The target is an XRE family transcriptional regulator from Campylobacter, with this sequence: MENLKWKLSKSLKTAMRQKDIDTFTLAKIAEETYAKAHANNDLDVRQEVFKVIDEYASEVNLEILDLVCKILGSSIKFGESGDF

The starting design is a minibinder of 93 residues: SDEAAFDALAEILHPLLDEAALARVSEALTALGRDRTGSPEEKAREVLETILRVADPEARRILEAREPELERLAVRSVRYKEAFYEDTRRRRQ

A model of the two together, with the target as the first chain:
């Protein structure tokens, strides 16, 4: 039938290709951005990013999903919709 | 590219495997990508065996008919996962 996580992951990878951002670069940007917002960085942000875009995975960290969407949706304008 | 092969394998599997089955394949790829021993070819055979094991009988028949293609995609998918975890280790040094 339909698999919503798979469709989300596929859409994110399409956005990555359009921006010429590979998986490793996305993880680096997300890790750096997360660290600026959180003094305590106990979360393995790189691993969470790979789970977000992994078309096979069934569960994701919603905070990291939001961050990934902002990075890919903001182009170069960091925090475009999420300057909260 | 190896990431493209990872994505292409997912495209074949998604209409044939349910969410739980895909998650088991994901777990296998992750574990094998972290495993520093064995060749990508050996690991790909384990991935393929997992895929066939978690598929229901109808899906298994379809997938078995495409086994050579799936094995080639699995080799590259393993290499993709290995590259990710090798990169992770280098950044933590």
């Amino acid at each position: 039938m339909e698999n919503l996580k798979w469709k989300l992951s596929k859409s994110l990878k399409t956005a990555m290709r359009q921006k010429d951002i590979d998986t490793f670069t996305l993880a680096k940007i997300a890790e750096e951005t997360y660290a600026k917002a959180h003094a305590n960085n106990d979360l393995d942000v790189r691993q969470e990013v790979f789970k977000v875009i992994d078309e096979y995975a069934s569960e994701v960290n919603l905070e990291i999903l939001d961050l990934v969407c902002k990075i890919l949706g903001s182009s170069i304008k960091f925090g475009e919709s999420g300057d909260f | 590219s190896d990431e493209a092969a990872f994505d292409a394998l997912a495209e074949i599997l998604h209409p044939l495997l349910d969410e739980a089955a895909l998650a088991r394949v994901s777990e296998a790829l992750t574990a094998l990508g972290r495993d520093r021993t064995g060749s990508p070819e050996e690991k790909a055979r384990e991935v393929l065996e997992t895929i066939l094991r978690v598929a229901d009988p109808e899906a298994r028949r379809i997938l078995e008919a495409r086994e050579p293609e799936l094995e080639r995609l699995a080799v590259r998918s393993v290499r993709y996962k290995e590259a990710f975890y090798e990169d992770t280790r280098r950044r933590r040094q």

Every structure and binding outcome described here comes from a model, and none has been measured.

The site spans helices and loops of the target. Binder helices 1 and 2 meet the target loop carrying D54, E55 and Y56, and helix 1 also reaches the target's W6, K10 and K13. Binder helix 4 lies across the target's F24 and F50 and continues toward its polar D44, R46 and Q47. Each design is made from the best one so far, the incumbent, and compared with it.

The first design carries A10K/L13M, both in helix 1. Binder A10 rests against target E55 and Y56, with a backbone hydrogen bond to Y56, while binder L13 only grazes that tyrosine. The A10K/L13M variant's predicted engagement with the target likely remains steady. The new lysine trades the alanine's contacts for packing against target W6 and a salt bridge to target D54. The methionine finds no lasting partner, and binder F6 lets go of target Y56. The gains and losses may roughly cancel, and the starting design remains the incumbent.

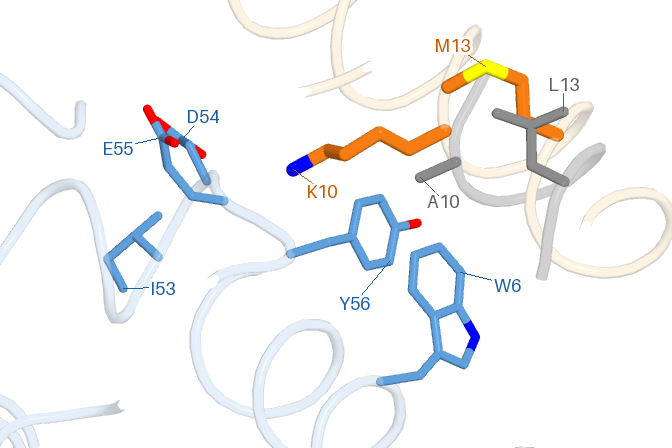
A10K/L13M is shown beside target W6, D54, E55 and Y56, with old side chains in gray, new ones in orange and target residues in blue. The close-ups each come from a single predicted structure, whose polar contacts are dashed; some don't hold up in repeat predictions, and the text doesn't count them.

A83G/Y85F alters helix 4, where binder A83 brushes target F24 and binder Y85 both packs against and hydrogen-bonds to target Q47. Per the model, binding after A83G/Y85F moves downward relative to the incumbent. The variant cannot be placed reliably on the target, so its contacts are unknown. Glycine tends to destabilize helices and phenylalanine lacks tyrosine's hydroxyl, but neither effect is tested alone. The pair is dropped.

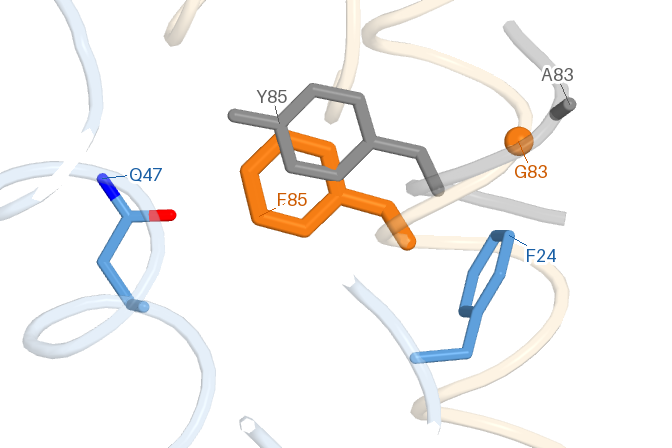
A83G/Y85F is shown with target F24 and Q47.

E3Y/R91W changes both ends of the binder. In helix 1, E3 forms a salt bridge with target K13 and a hydrogen bond to target T23. In helix 4, R91 lies against target R46, close to the positive charges of that residue and target K28. Set against the incumbent, the E3Y/R91W variant is predicted to bind far more weakly. No dependable complex emerges. Losing the glutamate's polar contacts may outweigh any relief of repulsion, or either large ring may fit poorly.

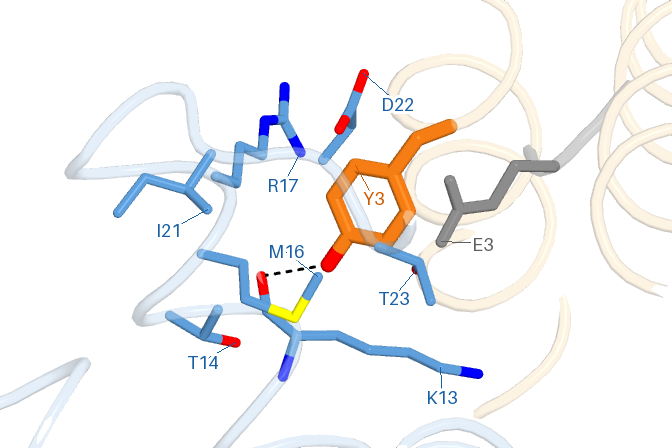
E3Y is shown among target residues including K13, R17, D22 and T23.

F84L/Y85T returns to helix 4. Binder F84 sits against target F24 and F50, next to the contact between binder Y85 and target Q47. In the model, the F84L/Y85T variant's engagement with the target likely intensifies, and it becomes the incumbent. Leucine keeps both phenylalanine partners, while threonine makes no persistent contact. Elsewhere, binder A10 gains target W6, and binder K81 loses its salt bridge to target D54. Leucine may fit the aromatic patch more comfortably, although the credit cannot be divided between the changes. The tyrosine's hydrogen bond is evidently dispensable here, which casts more suspicion on the glycine in A83G/Y85F.

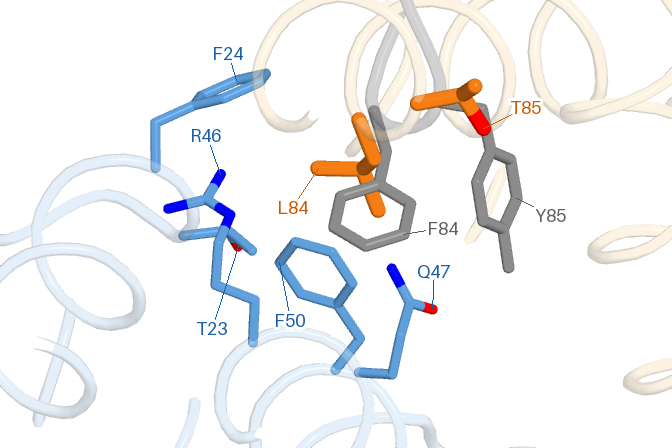
F84L/Y85T is shown with target F24, R46, Q47 and F50.

The next design is F6T/L22F. Binder F6, in helix 1, lies against target D54 and Y56 and makes a backbone hydrogen bond to Y56, which binder L22 just reaches from helix 2. Modelled binding after F6T/L22F moves downward from the incumbent's level. Both new residues touch target Y56, but threonine does not reach target D54. Binder V25 also loses target Y56, and binder S26 loses its hydrogen bond to target D54. A ring at position 22 seems a poor substitute for one at position 6, though either change could be responsible.

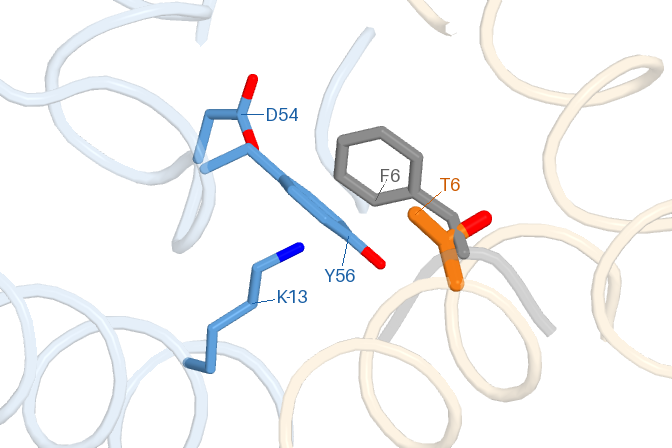
F6T is shown with target K13, D54 and Y56.

L22E changes only that helix 2 leucine at the edge of target Y56. Compared with the incumbent, the L22E variant is expected to bind more weakly. The glutamate settles against the tyrosine, but binder F6 and A10 both lose their backbone hydrogen bonds to it. An added negative charge may be unwelcome near a target loop that already carries D54 and E55, disturbing the seating of helix 1. Leucine is retained.

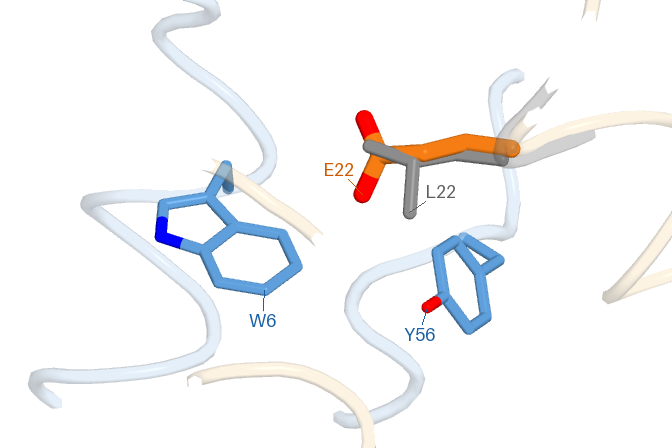
L22E is shown with target W6 and Y56, with the old binder laid onto the new pose.

In E11W/R91Y, two charged residues become aromatic. Binder E11, in helix 1, touches target W6 and forms a salt bridge with target K10, near the like charge of target E55. Binder R91 now lies against target K28 and R46 and pairs with target E32. The E11W/R91Y variant's computed engagement likely fades sharply. The model finds no convincing arrangement for the two proteins. Each change removes a salt bridge and adds a ring, so either could account for the drop.

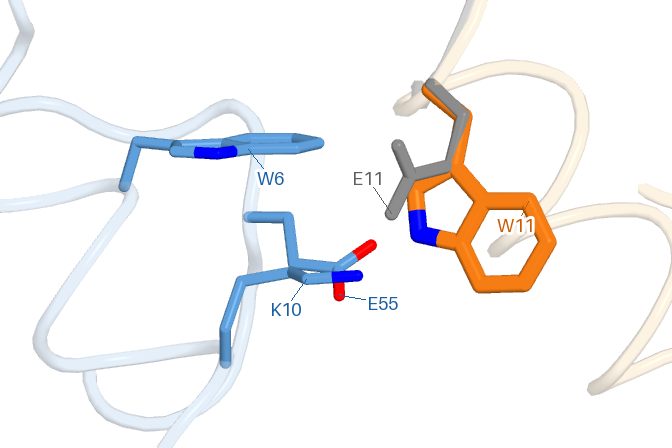
E11W is shown near target W6, K10 and E55, with the variant laid onto the earlier design's pose.

S26G removes a small side chain from helix 2, where the serine hydrogen-bonds to target D54 and rests against target Y56. Per the model, binding after S26G moves upward, and the change joins F84L/Y85T in the incumbent. Glycine only skims the tyrosine and no new contact appears, so the contacts do not explain the gain. One possibility is that the extra room lets the target loop sit more comfortably.

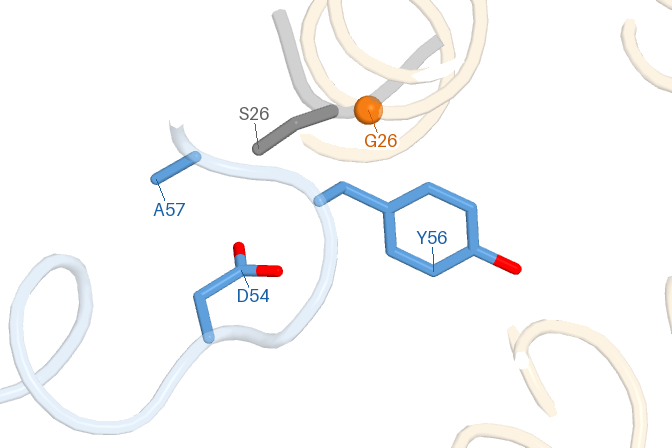
S26G is shown with target D54, Y56 and A57.

E11M replaces just the helix 1 glutamate, which still touches target W6 and pairs with target K10. Against the new incumbent, the E11M variant is predicted to bind far more weakly. Its position on the target is uncertain. Methionine offers similar length without a charge, which suggests that the salt bridge matters greatly. Losing this glutamate may also have been enough to undo E11W/R91Y.

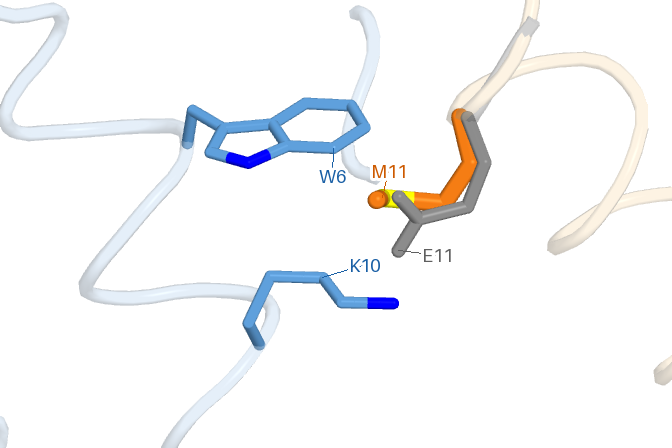
E11M is shown near target W6 and K10, superimposed on the earlier design's pose.

E11D/L84F shortens the same acidic partner of target W6 and K10, and restores phenylalanine where binder L84 meets target F24 and F50. This variant's predicted engagement likely fades by a wide margin. Aspartate keeps the salt bridge, but loses target W6 and sits near the negative charge of target E55. Phenylalanine keeps both aromatic partners and adds target R46 and Q47, so a broader contact is no guarantee of improvement. Position 11 may need reach as well as charge, although the reversal at position 84 may share the blame.

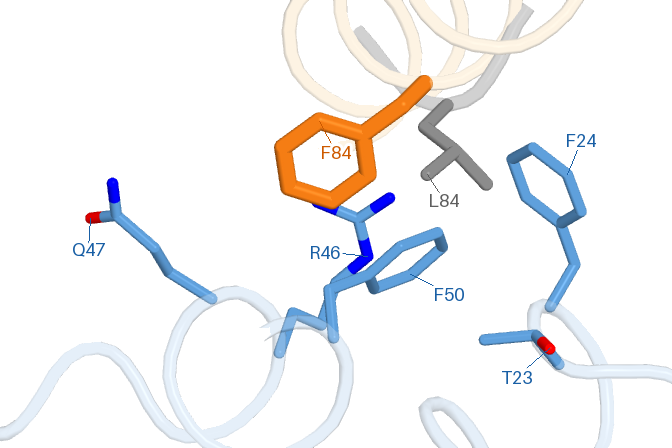
L84F is shown with target F24, R46, Q47 and F50.

D87K reverses a charge in helix 4, where the aspartate lies against target F24 and forms a salt bridge with target R46. Relative to the incumbent, modelled binding after D87K moves steeply downward. There is no trustworthy structure to inspect, but the likely cause is electrostatic. Lysine would turn attraction to the arginine into repulsion, in a region where binder R91 already sits among positive charges.

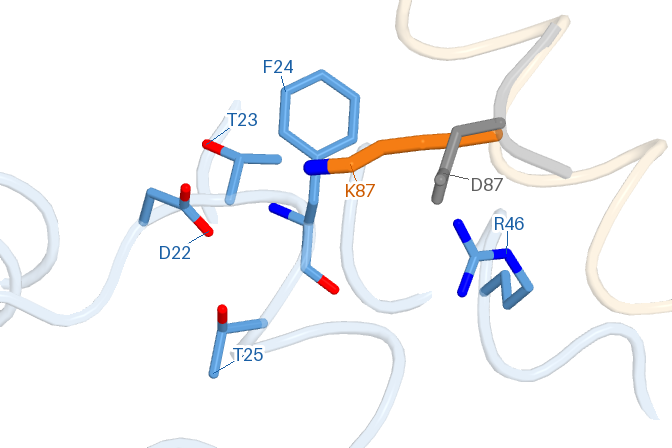
D87K is shown near target D22, F24 and R46, placed on the earlier design's pose.

E11L/E19V makes two acidic positions hydrophobic. Binder E11 holds target W6 and K10, while binder E19, in helix 2, has only glancing contact with target N3 and S58. The E11L/E19V variant is expected to bind far more weakly than the incumbent. Again the model cannot settle on a complex. Given the result for E11M, loss of the glutamate at position 11 is a plausible explanation, and the valine's own effect remains unknown.

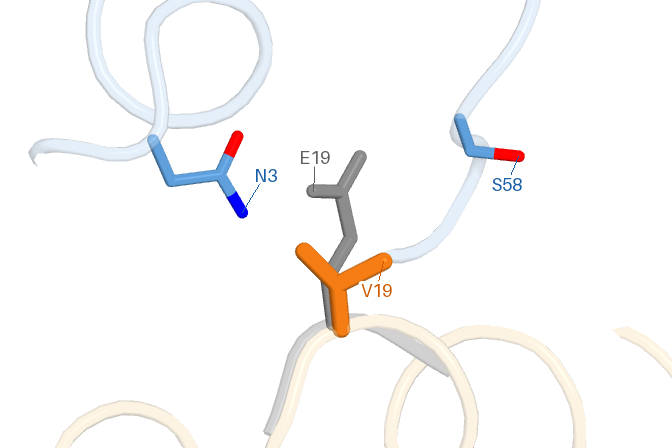
E19V is shown near target N3 and S58, overlaid on the earlier design's pose.

E46A lies in binder helix 3, where the glutamate has no regular partner on the target. The E46A variant's computed engagement likely remains steady. Alanine has no partner either, so the position probably contributes little to the interface. The change is not carried forward.

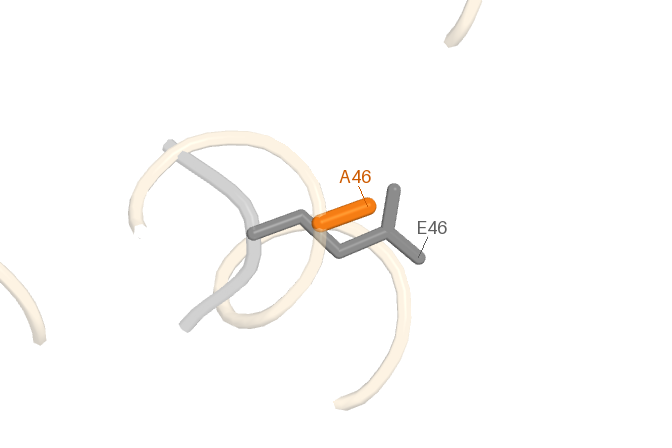
E46A is shown with no target residue close enough to draw.

L22K revisits the helix 2 leucine, which in the present incumbent rests against target Y56. Per the model, binding after L22K moves upward, and this design becomes the incumbent. Lysine makes only light contact with target N3, W6 and Y56, while binder D7 gains packing against target K13. Charge is a likelier explanation than close packing at position 22. Both glutamate and phenylalanine lay against the tyrosine in designs that fared worse, whereas lysine may complement the acidic target loop from a distance, even without a salt bridge.

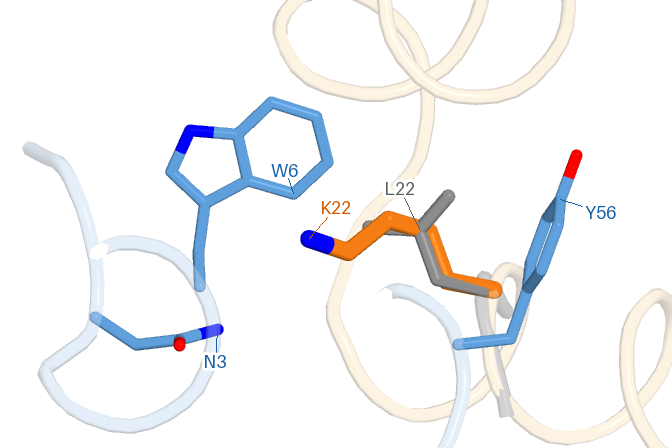
L22K is shown with target N3, W6 and Y56.

H14W enlarges a ring in helix 1, where the histidine lies against target E2 and W6. Versus the incumbent, the H14W variant is predicted to bind far more weakly. Tryptophan keeps target W6 but loses target E2. Distant contacts shift too: binder R34 loses its hydrogen bond to target Q47, and binder T88 switches from target R46 to Q47. The larger ring may nudge the whole binder out of its preferred position.

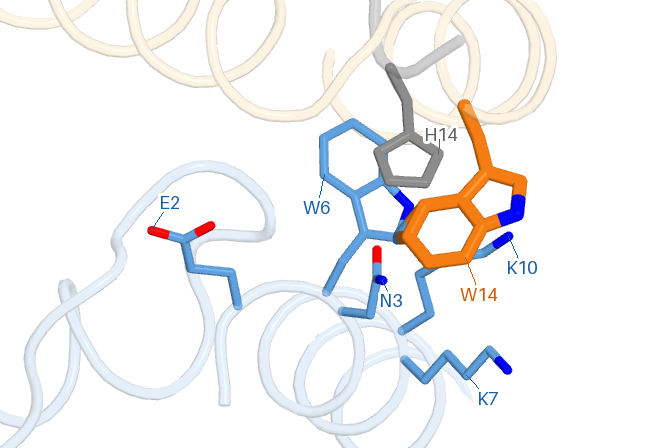
H14W is shown with target E2, N3, W6, K7 and K10.

E19L/T88Q changes two hydrogen-bonding residues. Binder E19 now bonds to target N3 from helix 2, and binder T88 to target R46 from helix 4. In the model, this variant's engagement likely fades greatly. Leucine touches target N3 without the hydrogen bond, and glutamine bonds to target D44 and Q47 in place of R46. Binder R34 and Y80 lose their bonds to target Q47 and T23, respectively. The new bonds apparently fail to replace the old network, although neither change is isolated.

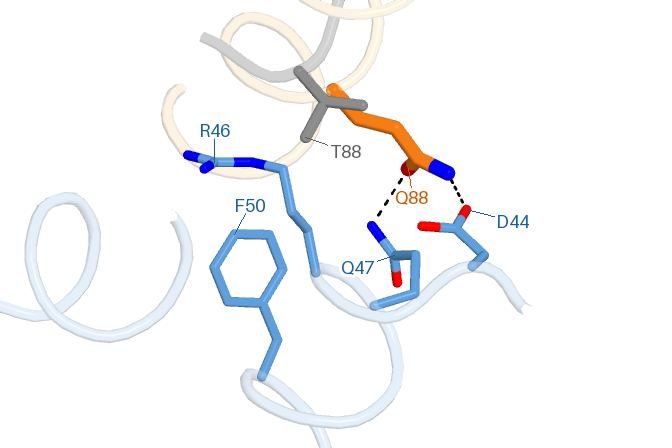
T88Q is shown with target D44, R46, Q47 and F50.

A4D adds a charge early in helix 1, at an alanine with no sustained target contact. Predicted binding after A4D moves neither up nor down to any clear degree. The aspartate also finds no partner, and a new contact between binder E19 and target E2 brings no evident benefit. Position 4 probably lies outside the working interface, and the incumbent stands.

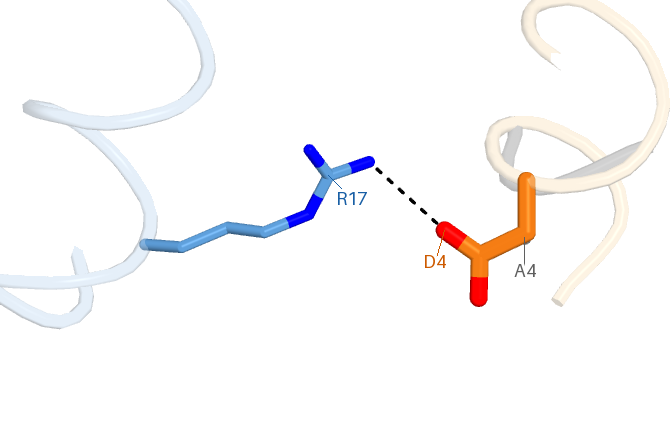
A4D is shown with target R17.

The best design overall carries L22K/S26G/F84L/Y85T and is predicted to bind far better than the starting design, with a confidently modelled interface. Its sequence is: SDEAAFDALAEILHPLLDEAAKARVGEALTALGRDRTGSPEEKAREVLETILRVADPEARRILEAREPELERLAVRSVRYKEALTEDTRRRRQ

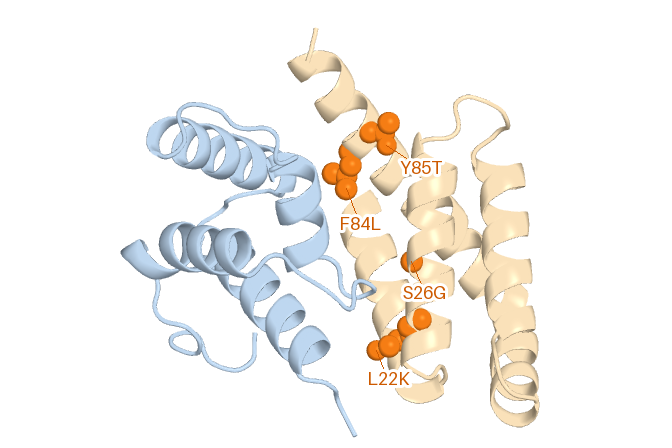
The whole final complex is shown with the target in pale blue, the binder in pale orange and the side chains that differ from the start as orange spheres.

The predictions favor a binder that covers two aromatic regions of this target and matches the charges around them. In the first region, binder F6, A10, L13, V25 and L29 surround target Y56 with hydrophobic groups. Nearby, glycine is preferred to serine at binder position 26, and lysine to leucine or glutamate at position 22. Helix 1 presents acids, with binder E3 and D7 meeting target K13 and binder E11 meeting target K10. Glutamate is strongly favored at position 11, and histidine over tryptophan at position 14, both beside target W6.

In the second region, target F24 and F50 take a hydrophobic side chain at binder position 84, where leucine does best in company with threonine at 85. Target R46 is held by an acid at binder position 87 and a threonine hydrogen bond from position 88, while binder R92 pairs with target D44. The predictions argue most directly against removing the charge at binder position 11, reversing it at 87, adding an acid at 22 or enlarging 14. With less certainty, because the changes came in pairs, they also discourage aromatic rings at 3 and 91, threonine at 6, glycine at 83 and rearranging the hydrogen bonds at 19 and 88.